# Nanobody substitutions at the FlaF interface

The target is the bacterial flagellar protein FlaF: MQEATDAYTKVGKITRTPRDLEASLLLKAASQLQSIKDNWGSESEKLEEALLYNRKLWTIFMSTITQADNPMPIDVKNNIASLGAFVLHQTLVVQNGPGTSDMLTSLISINRELAAGLHASAA

The starting binder is a 117-residue nanobody (VHH): EVQLVESGGGLVQPGGSLRLSCVGSGRISDILFMGWYRQAPGQEPEFLARIIVDGDIDYADSVKGRFTISRDLAKSTVYLQMDYLKPEDTAVYYCNALLFLSGREAWGQGTQVTVSS

Computed backbone of the complex, before any changes:
């Protein structure tokens, strides 16, 4: 009872800002790809799902930053657009024949770098 | 832009249940989360629950265990199942959504929930 009550009262608390949530989604995608990279022989069957998750996320990012009414600074929008263009292209390359696990490295690092930037700008 | 329309409010006895619905339209593909707030007269809005685009769910402590948020992606609809309702749950319930990378929010018109014997 006490243990369940303590866990229950803590579970409903909201502490994550929108930027932290965005960063956590990027990090989740990076973690899925990292696991596949590290366990290539045993987890490569999960690759398509992980690529799809990451592609959907970046498609949303590209959609929202191209809206004229999005208030982010233009230099930030341009940077995200450039990263997104690369991510979407690299995803197609991996989907058409991944070859080796090293092809995932840039997708993983881009997500981690953007997530770090979003955490630093969390308001 | 995103438009949100709530429905399902009404009068219910203490201990009863209601299910609220929130239908989204417009730029719904850009939504980071959808969720529910409530506001009693003269009080600040109170967060209740949200469902994040990846399916993760946050609940306020005050409603954990009694309220359940869910969604139907095909209908662009988010639900709030409210069980074991108390007179203290009487309020206008609002659906909201927040868009990725902009901080822009959309709000519905609100639906009244009244818990009274």
């Amino acid at each position: 009872m006490q243990e369940a009550t303590d866990a229950y009262t803590k579970v409903g608390k909201i502490t994550r800002t929108p930027r932290d949530l965005e960063a956590s989604l990027l990090l989740k995608a990076a973690s899925q790809l990292q696991s596949i990279k590290d366990n290539w022989g045993s987890e490569s069957e999960k690759l398509e799902e992980a690529l799809l998750y990451n592609r959907k996320l970046w498609t949303i990012f590209m959609s929202t930053i191209t809206q004229a009414d999005n208030p982010m600074p233009i230099d930030v929008k341009n940077n995200i657009a450039s990263l997104g263009a690369f991510v979407l292209h690299q995803t197609l390359v991996v989907q058409n024949g991944p070859g080796t696990s090293d092809m995932l490295t840039s997708l993983i690092s881009i997500n981690r770098e953007l997530a770090a930037g979003l955490h630093a700008s969390a308001a | 832009e995103v438009q949100l329309v709530e429905s399902g409010g009404g009068l219910v006895q203490p201990g009863g249940s209601l299910r609220l619905s929130c239908v989204g339209s417009g730029r719904i593909s850009d939504i980071l989360f959808m969720g529910w707030y409530r506001q009693a007269p003269g009080q600040e809005p109170e967060f209740l629950a949200r469902i994040i685009v990846d399916g993760d769910i946050d609940y306020a402590d005050s409603v954990k265990g009694r309220f359940t948020i869910s969604r139907d992606l095909a209908k662009s609809t988010v639900y709030l199942q409210m069980d074991y309702l108390k007179p203290e749950d009487t309020a206008v319930y609002y659906c909201n959504a927040l868009l990725f990378l902009s901080g822009r929010e959309a709000w519905g018109q609100g639906t009244q929930v009244t818990v009274s014997s």

The site is mostly helical. FlaF's L21, L25, L57, I60 and F61 form a hydrophobic patch, bordered by R16 and K28 near the binder's CDR2 and by the Q67–M72 loop near CDR1 and CDR3. Numbering is sequential along each chain and follows no antibody scheme.

All structures here are predicted, and the binding outcomes are computed from them rather than measured. Each mutant is built on and compared with the best design so far, which I call the template.

## R50A + L101H

Binder R50 in CDR2 hydrogen-bonds to the backbone of FlaF R16. L101 in CDR3 rests against FlaF's E22, F61, T64 and L118.

The pair is predicted to weaken affinity sharply, so the template stays. No reliable bound structure emerges. Losing a hydrogen bond or putting a polar ring in a largely hydrophobic pocket could each be responsible.

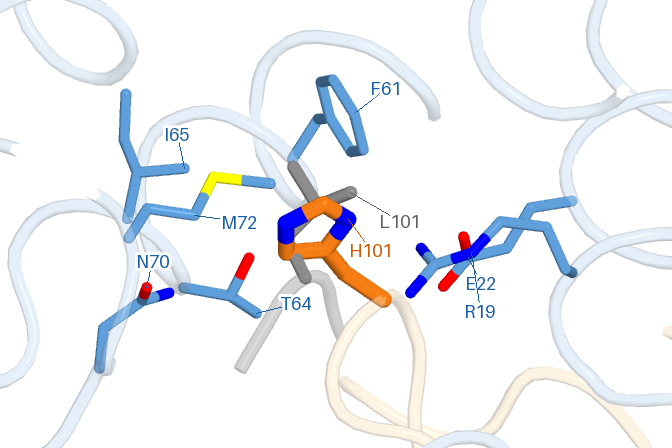
L101H among FlaF E22, F61 and T64, with the old side chain gray, the new one orange and target residues blue. The close-ups each come from a single predicted structure, whose polar contacts are dashed; a bond that most other predictions lack is treated as absent in the text.

## R27K + Y59L

R27 in CDR1 touches FlaF Q67 and forms a salt bridge with D69, while binder Y59 has no stable target contact.

Following these substitutions, FlaF is expected to be bound about as well as before, and the template is unchanged. K27 only grazes Q67, suggesting that the lost salt bridge contributes little.

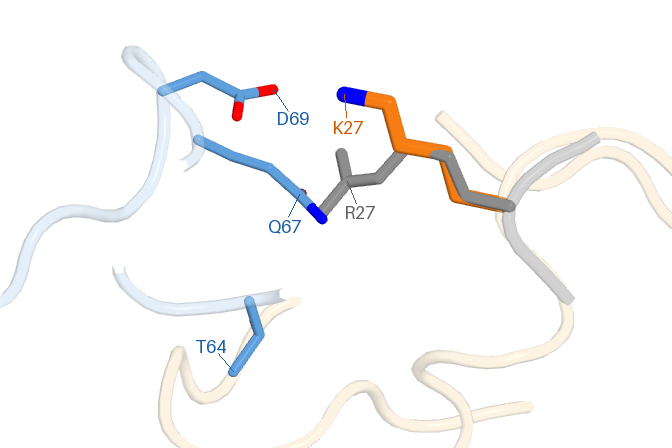
R27K beside FlaF T64, Q67 and D69.

## Y59F

This removes the hydroxyl from the same noncontacting CDR2 tyrosine.

The mutant performs like the template in the prediction and is not kept. F59 also stays off the target, and a new contact between framework F47 and FlaF V11 brings no evident benefit.

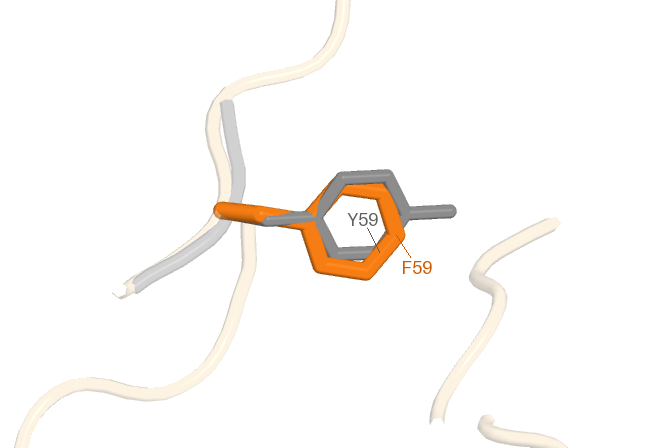
Y59F with the old binder laid onto the new pose, and no FlaF residue close enough to draw.

## D58E + R104L

Both original residues form salt bridges: D58 in CDR2 with FlaF R16, and R104 in CDR3 with FlaF D69, whose backbone it also hydrogen-bonds.

This pair improves predicted affinity and becomes the template. E58 keeps the bridge to R16, while L104 gives up the polar interactions and lies against FlaF D69 and P71. Leucine against a proline ring may be worth more than a salt bridge competing with water, but glutamate's longer reach could also contribute.

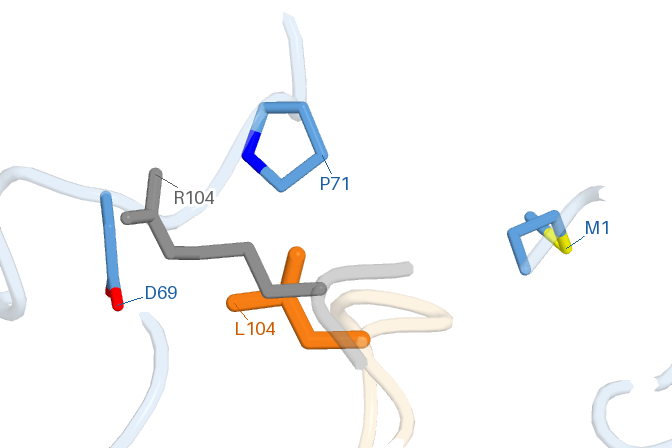
R104L next to FlaF D69 and P71.

## F100Y + L104Y

F100 in CDR3 sits among FlaF E22, L25, L57, I60 and F61, and binder L104 has its new seat on D69 and P71.

With both tyrosines, FlaF is predicted to be bound far worse, and the mutant is dropped. Y100 loses E22 and L25, Y104 has no lasting contact, and binder L101 loses T64 and L118. Burying a hydroxyl in the hydrophobic patch may shift the loop, though the loss at 104 could matter too.

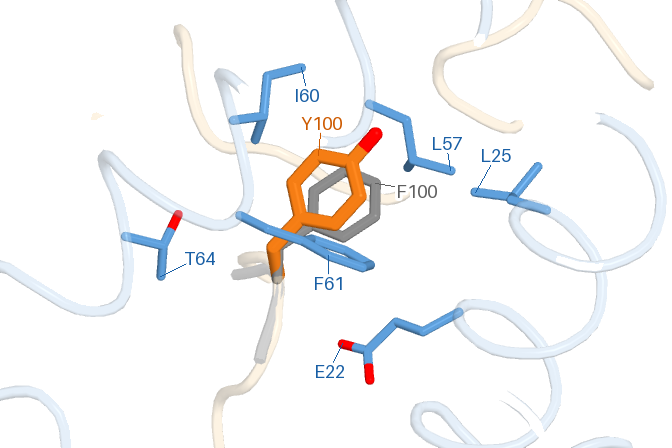
F100Y among FlaF E22, L25, L57, I60 and F61.

## G103R + L104I

G103 in CDR3 makes no consistent contact, and neighbouring L104 covers FlaF D69 and P71.

The modelled mutant underperforms the template and is set aside. R103 lands near FlaF R19, and I104 keeps D69 but loses P71. Charge repulsion and a poorer fit of the β-branched side chain are both plausible causes.

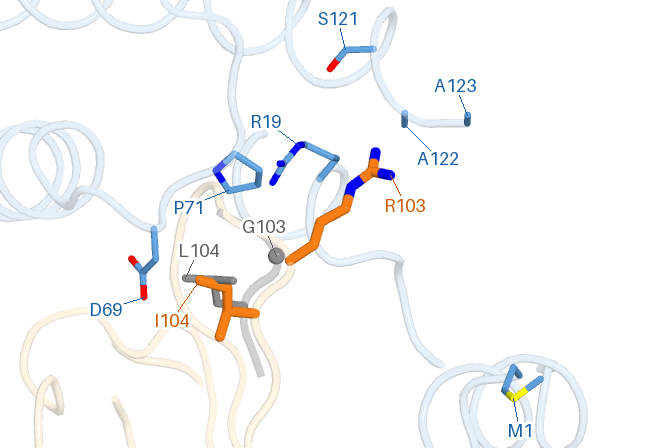
G103R and L104I with FlaF R19, D69 and P71.

## D56N

D56 in CDR2 forms a salt bridge with FlaF R16. Asparagine has nearly the same shape without the charge.

The substitution greatly weakens computed affinity, so D56 stays. N56 merely brushes FlaF K28, binder R50 loses its bond to the R16 backbone, and binder L32 loses FlaF P18. The carboxylate probably organizes this corner, where binder and target arginines lie close together.

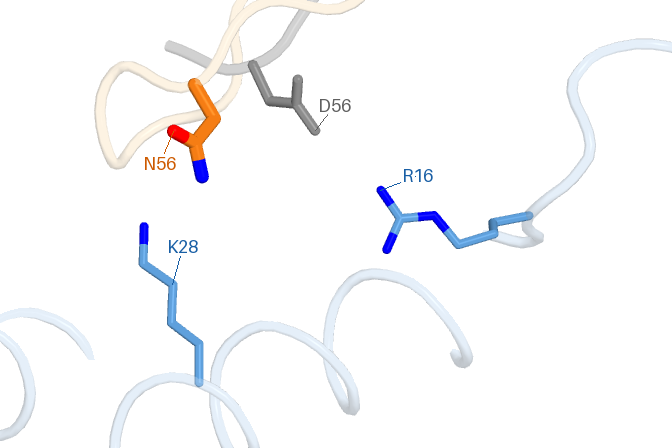
D56N with FlaF R16 and K28.

## R27L + R50W

Binder R27 contacts FlaF Q67 and D69, and binder R50 bonds to the R16 backbone despite their like charges.

Following this pair, predicted binding is far worse, with no dependable placement on FlaF, and the template stands. Since position 27 has already tolerated lysine and both R50 mutants fare badly, I suspect R50W, although neither mutant isolates position 50.

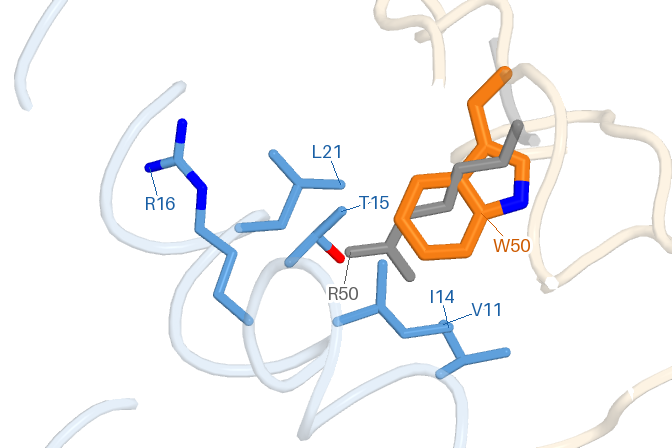
R50W near FlaF I14, R16 and L21.

## V53Y

V53 in CDR2 only just reaches FlaF L25.

The binder bearing V53Y outperforms the template by a wide predicted margin and replaces it. Binder Y53 lies against FlaF L25 and I60, and the L101 backbone gains a hydrogen bond to FlaF R19. The larger ring likely covers hydrophobic surface that valine is too short to reach.

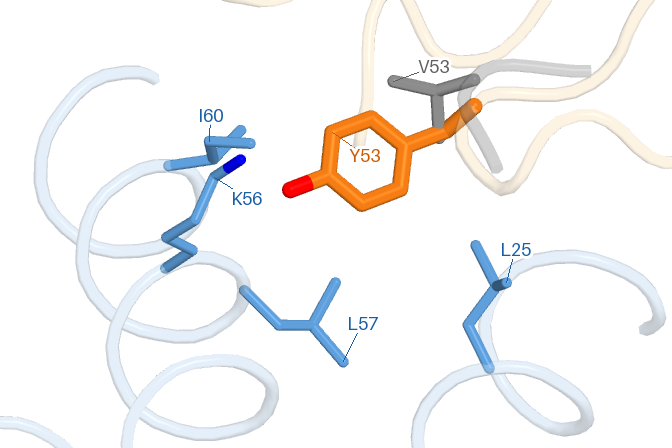
V53Y facing FlaF L25, K56, L57 and I60.

## D30L + L98E

D30 in CDR1 hydrogen-bonds to FlaF S63, and L98 in CDR3 touches FlaF P18.

Together these improve predicted affinity, and both are carried forward. L30 settles against FlaF T64 and Q67, E98 keeps the P18 contact, and framework F47 picks up FlaF I14. Leucine may be cheaper to bury than aspartate, and glutamate may suit nearby FlaF R19, although no salt bridge appears. Their contributions cannot be separated.

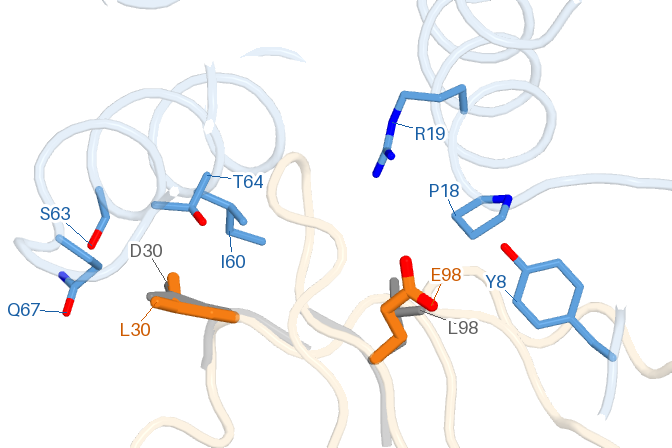
D30L and L98E with FlaF P18, R19, S63, T64 and Q67.

## D54I

D54 in CDR2 touches FlaF L25 and pairs with the charge of K28.

After D54I, FlaF is expected to be bound worse, so the aspartate stays. I54 makes only glancing contact with FlaF's own Y53, and binder D56 loses its bridge to R16. The K28 pairing probably helps position CDR2.

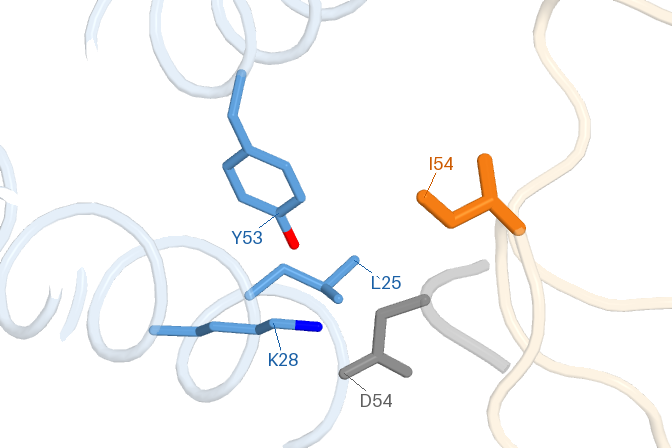
D54I near FlaF L25, K28 and Y53.

## L101N

Binder L101 nestles among FlaF E22, F61, T64 and L118, with backbone hydrogen bonds to E22 and N70.

The mutant falls short of the template in the prediction and is discarded. N101 keeps those bonds, adds one to T64 and reaches M72, but no longer lies against E22 or L118. Binder F100 also loses its backbone bond to T64. The new polar interaction apparently cannot repay the lost hydrophobic burial.

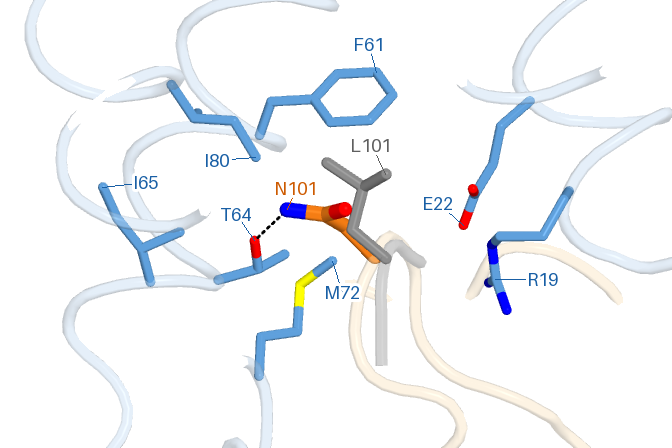
L101N among FlaF E22, F61, T64 and M72.

## Y53V

Binder Y53, resting on FlaF L25 and I60, returns to valine.

The reversion weakens predicted affinity, and tyrosine is retained. V53 again just skims L25, supporting the idea that the ring's reach still matters in this newer template.

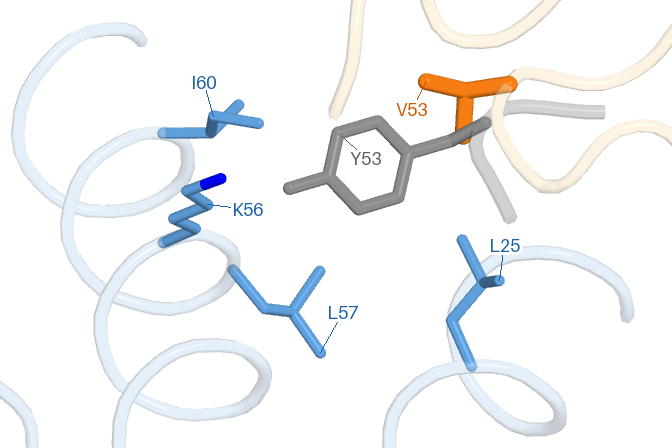
Binder Y53V opposite FlaF L25, L57 and I60.

## E105K

This reverses the charge of a CDR3 residue with no persistent target contact.

Following E105K, modelled binding is about the same, and the template stays. K105 finds no partner either, which likely explains the indifference.

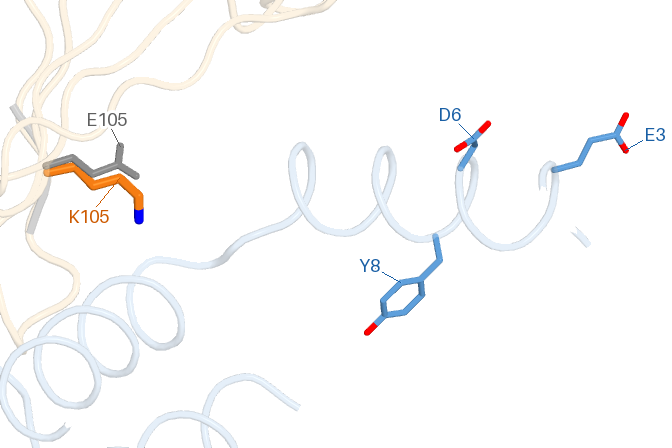
E105K with FlaF E3, D6 and Y8.

## F100W + G103S

Binder F100 occupies the hydrophobic patch and makes a backbone hydrogen bond to FlaF T64. Binder G103 lightly touches FlaF R19.

This mutant is predicted to underperform the template and is not adopted. W100 retains the same partners, and S103 gains a hydrogen bond to R19, so the contacts do not explain the decline.

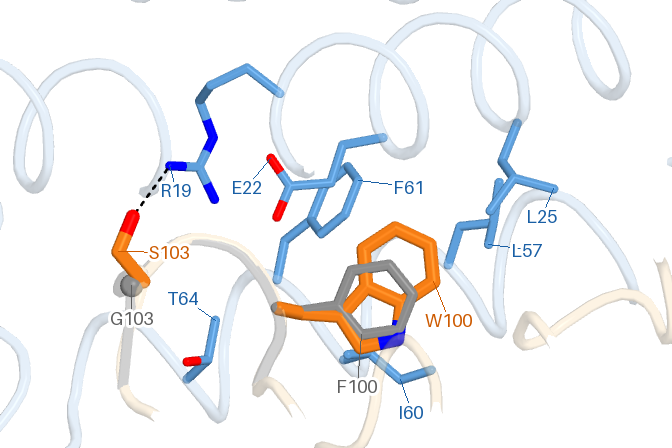
F100W and G103S with FlaF R19, L25, I60, F61 and T64.

## R27T

In the current template, binder R27 hydrogen-bonds to FlaF Q67 and bridges to D69.

R27T leaves predicted affinity about where it is, so arginine remains. T27 has only a faint contact with Q67, again suggesting that these polar interactions are dispensable.

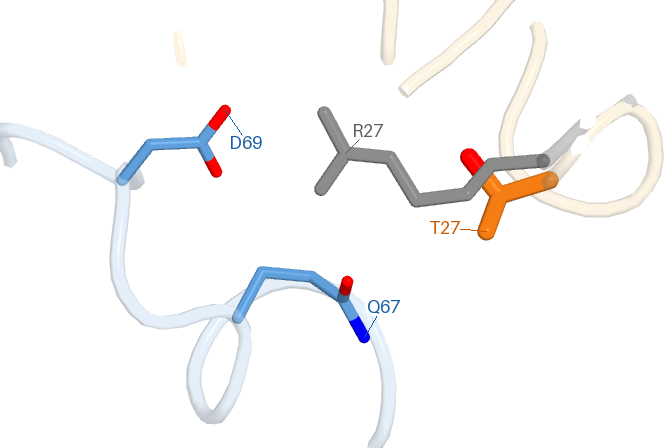
R27T beside FlaF Q67 and D69.

## The final design and what FlaF favors

The best design carries D30L + V53Y + D58E + L98E + R104L. Its interface is confidently modelled, and it is predicted to bind far better than the starting nanobody.

Final sequence: EVQLVESGGGLVQPGGSLRLSCVGSGRISLILFMGWYRQAPGQEPEFLARIIYDGDIEYADSVKGRFTISRDLAKSTVYLQMDYLKPEDTAVYYCNAELFLSGLEAWGQGTQVTVSS

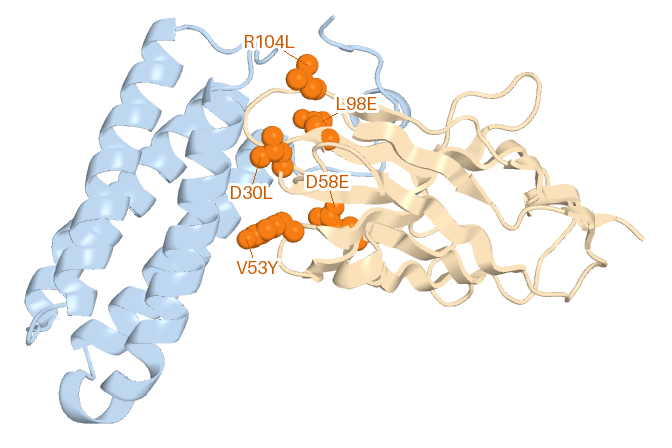
The final complex, with FlaF pale blue, the binder pale orange and the side chains that differ from the start as orange spheres.

The predictions favor a hydrophobic centre on the binder: phenylalanine at 100 against FlaF L25, L57, I60 and F61, leucine at 101 against F61 and L118, and tyrosine at 53 spanning L25 and I60. Binder L32, F33 and I52 cover FlaF L21 but are untested. Leucines at 30 and 104 appear to suit the rim, though each arrives alongside a glutamate, at 98 and 58 respectively, that may share the credit.

Beside that centre, they favor an acidic CDR2, with D54 facing FlaF K28 and both D56 and E58 facing R16. Binder R50, bonded to the R16 backbone, is probably worth keeping too.

The models argue against neutralizing binder position 54 or 56, shrinking 53 to valine or making 101 polar. On the weaker evidence of paired substitutions, also avoid enlarging F100, replacing L104 with isoleucine or tyrosine, or placing a positive charge near FlaF R19. Binder positions 27, 59 and 105 look tolerant, with little predicted affinity gained or lost.